Side-chain changes in a minibinder against a DUF4142 protein

The target was a DUF4142 domain-containing protein from Flavobacteriales, possibly a single domain of the full protein. Its binding site combined a helical surface, where lysines lay among small hydrophobic side chains, with neighbouring loops. The binder was a 63-residue minibinder with two helices.

Target sequence: MKLMLSLLAAFVMFFQSSDLEALRDSYAVANQSKENAKNFIEIADKKTSSDPVISGYKAAAKVLEAKVSTEGKRKSLVKTGATSLESLIKSNPNNTELRLIRLSVQENVPKIVGYHKNLKEDKEFVLSNYSKQNAALKSYIKKFAAQSKTMTAAEKATLK

Starting binder sequence: MSEKESLEELEEMLKELEEAEKELVKAMKPLGPAGEEVVKLFRFATGGTYIELFLAIMEKEAQ

Predicted structure:
Amino acid sequence: MKLMLSLLAAFVMFFQSSDLEALRDSYAVANQSKENAKNFIEIADKKTSSDPVISGYKAAAKVLEAKVSTEGKRKSLVKTGATSLESLIKSNPNNTELRLIRLSVQENVPKIVGYHKNLKEDKEFVLSNYSKQNAALKSYIKKFAAQSKTMTAAEKATLK
Amino acid sequence: MSEKESLEELEEMLKELEEAEKELVKAMKPLGPAGEEVVKLFRFATGGTYIELFLAIMEKEAQ
């Protein structure tokens, strides 16, 4: 009874940890080439989970899929992904990794029309909450920061 | 929030990008697989611009 619930919880935690590692690793390079983008999209598409963070990566994958899709699908992909990500953040406002995902989505678009609605807000949230995160997420935030165009050198230096 | 471009201007920019893609697809069709690769590279290279424009449109529509 309690032992079975504990074993089920451990199994779910292990499975989710493995999924998050794959998503983080593939997303970190996804914007570098169409091959990397397709790899991340494929990994995200195969995940089935109620975890809002896994759903957040699936939403980011929808947005990125617009880069490798025909014109007829691009609007729907961006709309679905962006709307899903906003809903996830609204429902989980204190989840630091969801803010990091939105920061990454917005940081990786050009500034032709100056779209950057949430860059500062999400950056500040991630920096303020960094110390509270587990070791795996801290390591990923540092990896993100190394390539970030939004974080200053002084801000990057605060991530130990 | 880009206050420089109206919703109409953003939609026209997006339409121009979509039309450029259609013309490229048409021009590349006779080249078979090599032409398909050129189109894929174009989609990826302009994809960030497409995403930015549509996100800006969505923000304007929500206002």

On the target, the site took in a stretch around Lys34, another from Val63 to Thr83, and a loop from Val109 to Lys117. Each design below made one mutation in the binder and was compared with the running best, initially the starting sequence. All structures and binding effects were computed, and none was measured experimentally.

Design 1. Phe44Glu replaced an aromatic residue in helix 2 that lay against target Ser33, Lys34, Ala37, Lys67 and Val68 and shared a backbone hydrogen bond with Lys67. This design was predicted to bind the target far more loosely. It had no reliable placement on the target, so its contacts were unknown. A charged carboxylate was probably a poor substitute for the ring's broad packing surface.

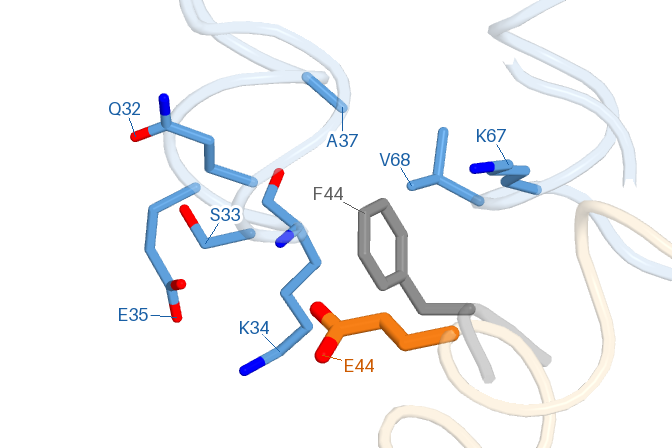
Phe44Glu laid onto the earlier design's pose, with the old side chain gray, the new one orange, and target residues including Lys34, Ala37 and Lys67 blue. Each close-up shows one of several predicted models, with close polar atoms joined by dashes; the text goes by what most predictions agree on, which may be fewer bonds.

Design 2. Glu5Tyr changed a loop residue near the binder's N-terminus that touched target Val113. The prediction flagged a possible affinity gain, and this design became the running best. Tyr5 touched the same valine, plausibly offering it a better nonpolar partner than glutamate had. Binder Ile51 also gained contact with target Val78, while contacts with target Pro110 and Ile112 thinned, so the benefit may not have been purely local.

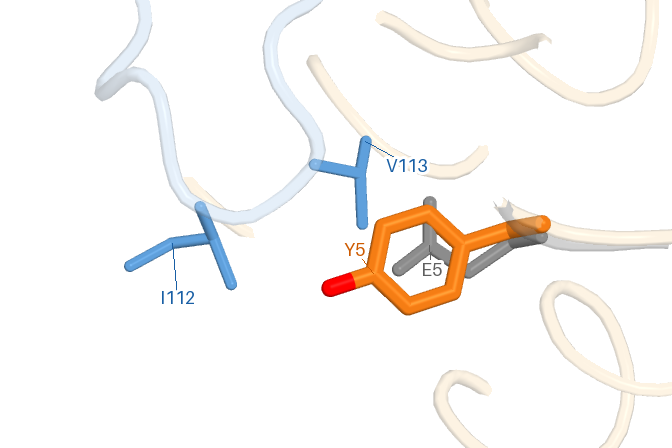
Glu5Tyr beside target Ile112 and Val113.

Design 3. Leu14Gly removed a helix 1 side chain that only grazed target Lys75. With glycine in place, predicted binding was much weaker than for the running best. No dependable bound arrangement emerged. So marginal a contact could hardly explain the loss; more likely, flexible glycine destabilized the helix or left a gap in the binder's own packing.

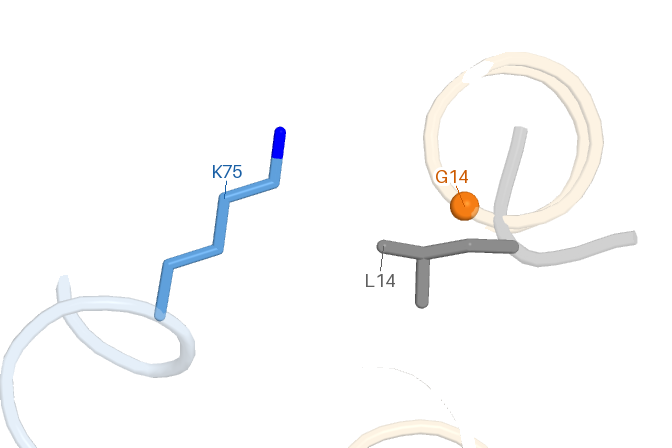
Leu14Gly with target Lys75.

Design 4. Glu52Asp shortened a helix 2 side chain that rested against target Val109, Lys111, Ile112, Val113 and Tyr115 and hydrogen-bonded to the backbone from Ile112 through Tyr115. The modelled binder held the target far more loosely. Asp52 lost the bond to target Gly114 and kept its packing only against Val109 and Val113. Binder Met13 and Glu59 also lost contacts with this loop. Since the charge was unchanged, the likely problem was reach: a carboxylate must be precisely placed to accept bonds from successive backbone NH groups.

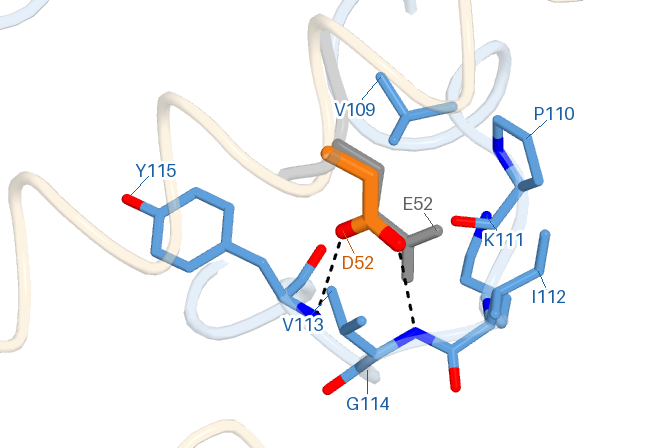
Glu52Asp with the target loop from Val109 to Tyr115.

Design 5. Glu52Phe put an aromatic ring in place of the same glutamate, the hydrogen-bonding partner of the target loop. The calculation pointed to a large affinity loss. It gave no trustworthy complex to inspect, but phenylalanine's side chain could not have made those backbone bonds, and its bulk may have crowded the loop.

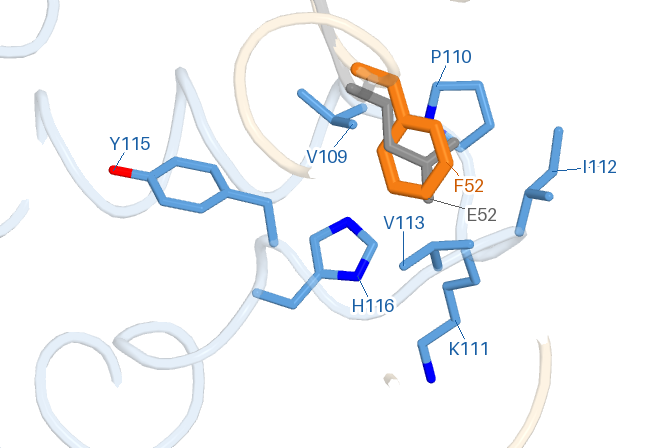
Glu52Phe among target residues including Val109, Ile112, Val113 and Tyr115.

Design 6. Leu55Ala trimmed a helix 2 residue that contacted both target Val78 and Tyr115. With alanine there, computed binding was weaker than for the running best. Ala55 still met Tyr115 but no longer reached Val78, which binder Met58 now touched, amid several other shifts. Leucine probably served as a hydrophobic bridge between the target's helix and loop, a gap too wide for a methyl group.

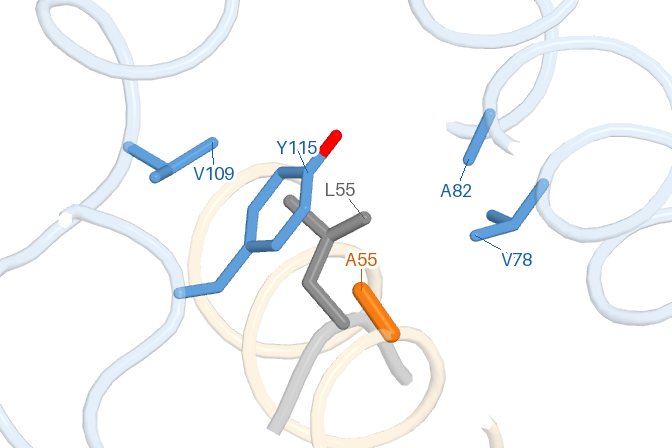
Leu55Ala with target Val78, Ala82, Val109 and Tyr115.

Design 7. Leu55Pro exchanged that same leucine, lying against target Val78 and Tyr115, for proline. The design was predicted to bind much more loosely, and its position on the target was uncertain. Proline lacks the backbone NH needed for helical hydrogen bonding, so it probably distorted helix 2 as well as removing leucine's packing.

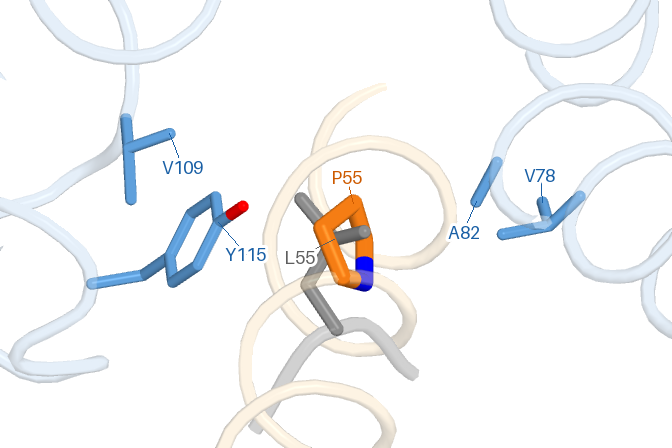
Leu55Pro with target Val78, Ala82, Val109 and Tyr115.

Design 8. Glu52Tyr substituted a hydroxyl-bearing ring for the glutamate bonded to the target backbone at Ile112 through Tyr115. This mutation was flagged for a large predicted loss of affinity. No convincing binding geometry was found. A hydroxyl at the end of a bulky ring apparently could not stand in for a compact, charged carboxylate.

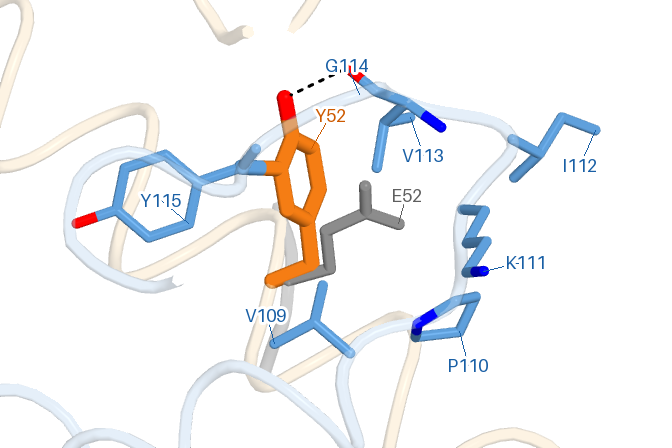
Glu52Tyr with target residues Val109 through Tyr115.

Design 9. Leu10Thr placed a smaller, more polar residue in helix 1, where leucine had touched target Val113. With threonine in place, expected binding was about the same as for the running best, which kept its leucine. Thr10 made no persistent target contact. The lost contact seemed dispensable, perhaps because binder Tyr5, Met13 and Leu53 still covered that valine.

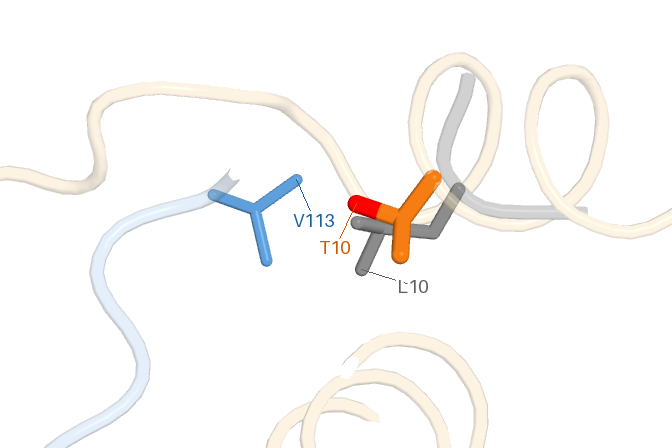
Leu10Thr with target Val113.

Design 10. Arg43Tyr altered a helix 2 residue that leaned on target Thr70 and hydrogen-bonded through its backbone to target Arg74. In the prediction, it bound much like the running best and was not carried forward. Tyr43 lay against both Thr70 and Arg74 without that hydrogen bond, suggesting a roughly even trade of polar contact for ring packing.

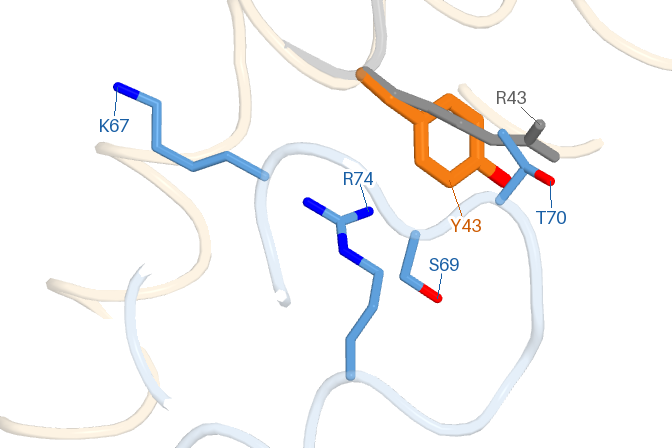
Arg43Tyr with target Lys67, Ser69, Thr70 and Arg74.

Design 11. Thr49Ala reduced a helix 2 side chain that, in the running best, merely brushed target Pro110 and Ile112. The calculation suggested little effect on affinity, and threonine stayed. Ala49 brushed the same residues, so threonine's hydroxyl and methyl probably contributed little.

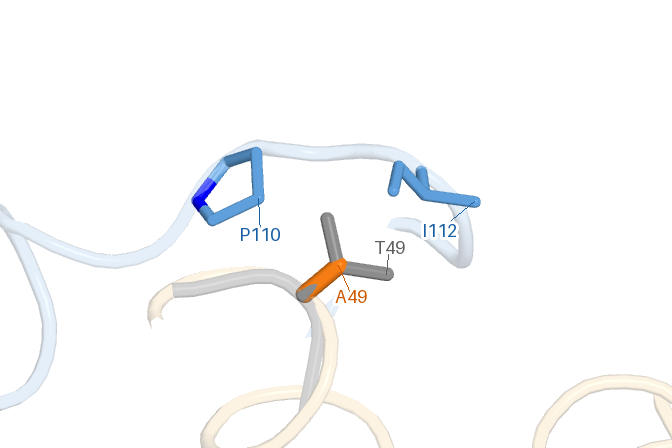
Thr49Ala with target Pro110 and Ile112.

Design 12. Leu41Asp introduced a negative charge in helix 2, at a position with no lasting target contact. With aspartate in place, predicted binding was stronger, and the running best now carried both Glu5Tyr and Leu41Asp. Asp41 formed a salt bridge with target Lys34, while binder Phe44 gained target Gln32 and lost Val68. Giving Lys34 a polar partner probably helped, even though binder Lys40 came close to the like charge of target Lys38.

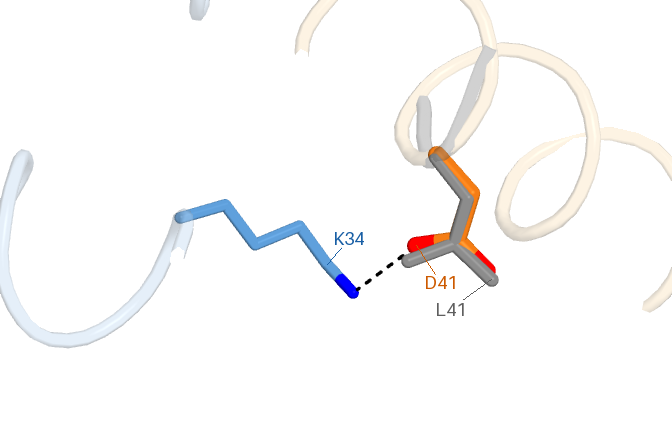
Leu41Asp with target Lys34.

Design 13. Ile51Glu put a carboxylate in helix 2 where isoleucine had nestled among target Val63, Lys67, Val78 and Val109. This design was computed to bind far more loosely. Glu51 retained Val63 and Val78, lost Lys67 and Val109, and formed no salt bridge with the lysine. A poorer fit was the likely cause, compounded by the cost of burying charge among valines.

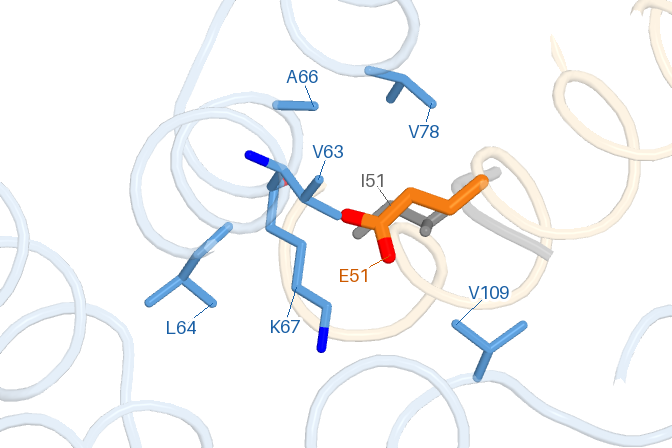
Ile51Glu among target residues including Val63, Lys67, Val78 and Val109.

Design 14. Ile51Leu offered those target valines and Lys67 an isomer of the isoleucine they had contacted. The prediction signalled a large drop in affinity. Leu51 kept the valines but lost Lys67, and binder Leu55 lost target Val78. Hydrophobicity alone thus appeared insufficient: moving the side chain's branch point probably disturbed both its own fit and its neighbour's.

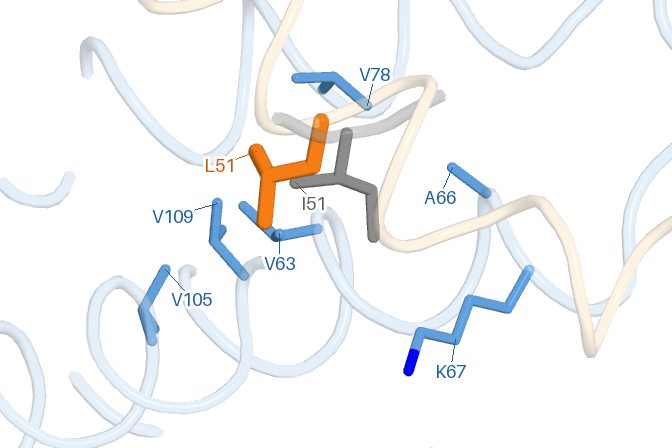
Ile51Leu among target residues including Val63, Lys67, Val78 and Val109.

Design 15. Phe54Val exchanged a helix 2 ring that lay on target Lys75 and Val78 for a small branched side chain. With valine there, modelled binding was stronger, and the mutation joined the running best. Val54 kept both contacts and also touched target Lys79, while binder Tyr50 gained a hydrogen bond to the backbone of target Lys75. Less bulk may have let the binder settle more comfortably against the target helix.

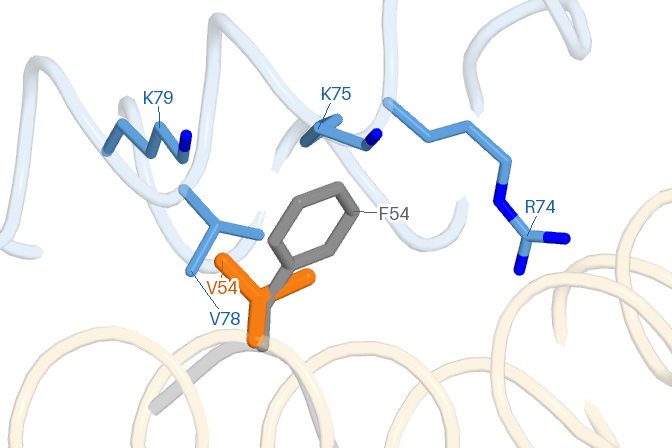
Phe54Val with target Arg74, Lys75, Val78 and Lys79.

Design 16. Glu61Leu removed a charge near the end of helix 2 that had only skimmed target Lys79. The design was predicted to bind about as tightly as the running best and was not kept. Leu61 found no stable target partner, consistent with a peripheral position. Binder Val54 lost target Lys79 without evident cost, which suggested that this contact was not valine's main benefit.

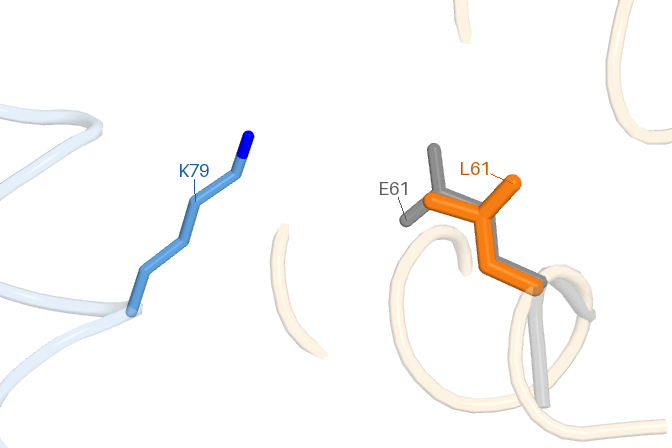
Glu61Leu with target Lys79.

Design 17. Phe44Ser removed the ring that now spanned target Asn31, Gln32, Ser33, Lys34 and Lys67, at the position sharing a backbone hydrogen bond with Lys67. The calculation flagged a possible affinity loss. Ser44 scarcely reached Lys67, the backbone bond disappeared, and binder Glu21 parted from target Glu71. As with glutamate here, losing the broad ring probably left this part of the interface poorly supported.

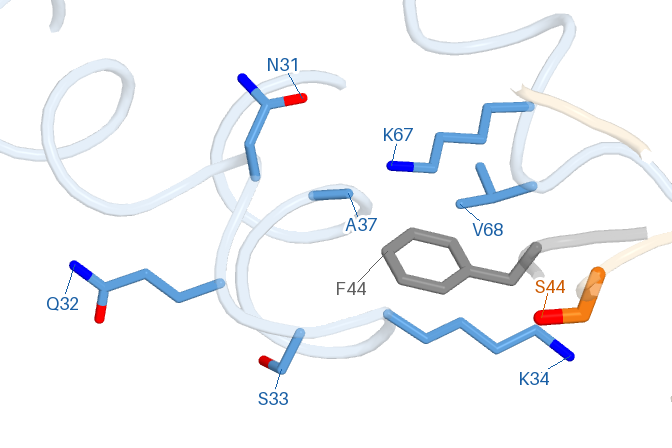
Phe44Ser with target residues including Asn31, Gln32, Ser33, Lys34 and Lys67.

Design 18. Glu21Asp shortened a helix 1 residue that formed a salt bridge with target Arg74 and hydrogen-bonded to the backbone of target Glu71, close to that residue's negative charge. With aspartate in place, predicted binding was about the same, and the running best stood. Asp21 left Glu71 and made only glancing contact with Arg74. Relief of charge repulsion may have offset the lost attractions.

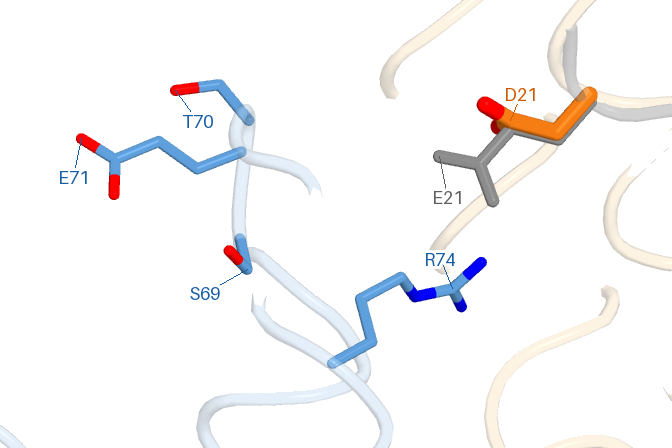
Glu21Asp with target Ser69, Thr70, Glu71 and Arg74.

Design 19. Asp41Asn replaced a salt-bridge partner of target Lys34 with its neutral amide. This design was expected to bind much like the running best, so aspartate remained. Asn41 hydrogen-bonded to Lys34, and binder Lys40 gained packing against it too. A polar partner therefore seemed sufficient here, even without a full charge.

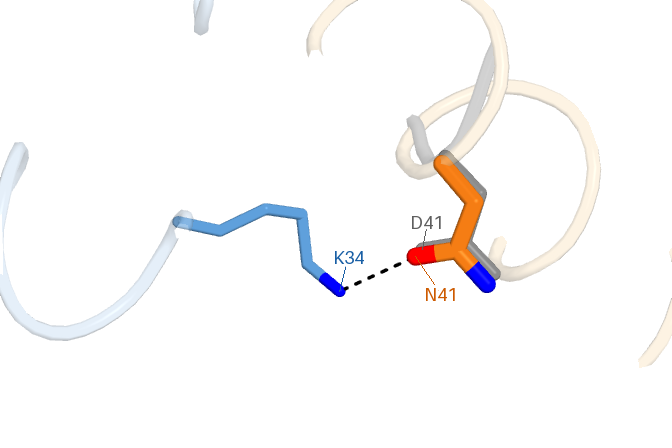
Asp41Asn with target Lys34.

The overall best was design 15, which carried Glu5Tyr, Leu41Asp and Phe54Val. It was predicted to bind far better than the starting binder, and its interface was modelled with confidence.

Final binder sequence: MSEKYSLEELEEMLKELEEAEKELVKAMKPLGPAGEEVVKDFRFATGGTYIELVLAIMEKEAQ

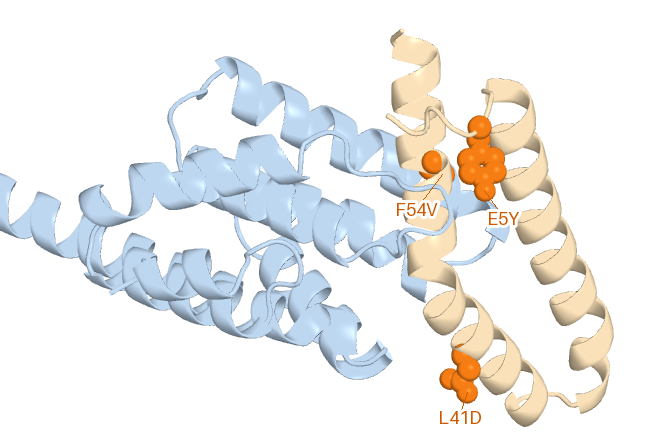
The whole final complex, with the target pale blue, the binder pale orange, and the side chains from Glu5Tyr, Leu41Asp and Phe54Val as orange spheres.

The predictions favored an interface carried mainly by binder helix 2. They preferred glutamate at position 52, with the reach to bond to the target backbone from Ile112 to Tyr115, and isoleucine at 51, shaped to fit among the target's valines and Lys67. They also favored phenylalanine at 44, spread between target Lys34 and Lys67, and leucine at 55, linking target Val78 to Tyr115. Around those anchors, they rewarded a compact valine at binder position 54, aspartate or asparagine at 41 facing target Lys34, and tyrosine at 5 beside target Val113. Binder positions 10, 21, 43, 49 and 61 each tolerated the one substitution tried.

The changes to avoid in the binder, by these predictions, were a shorter or aromatic side chain at 52, charge or altered branching at 51, small polar or acidic residues at 44, alanine or proline at 55, and glycine at 14. Even conservative swaps were costly at 51 and 52, where length and shape appeared to matter as much as chemical class.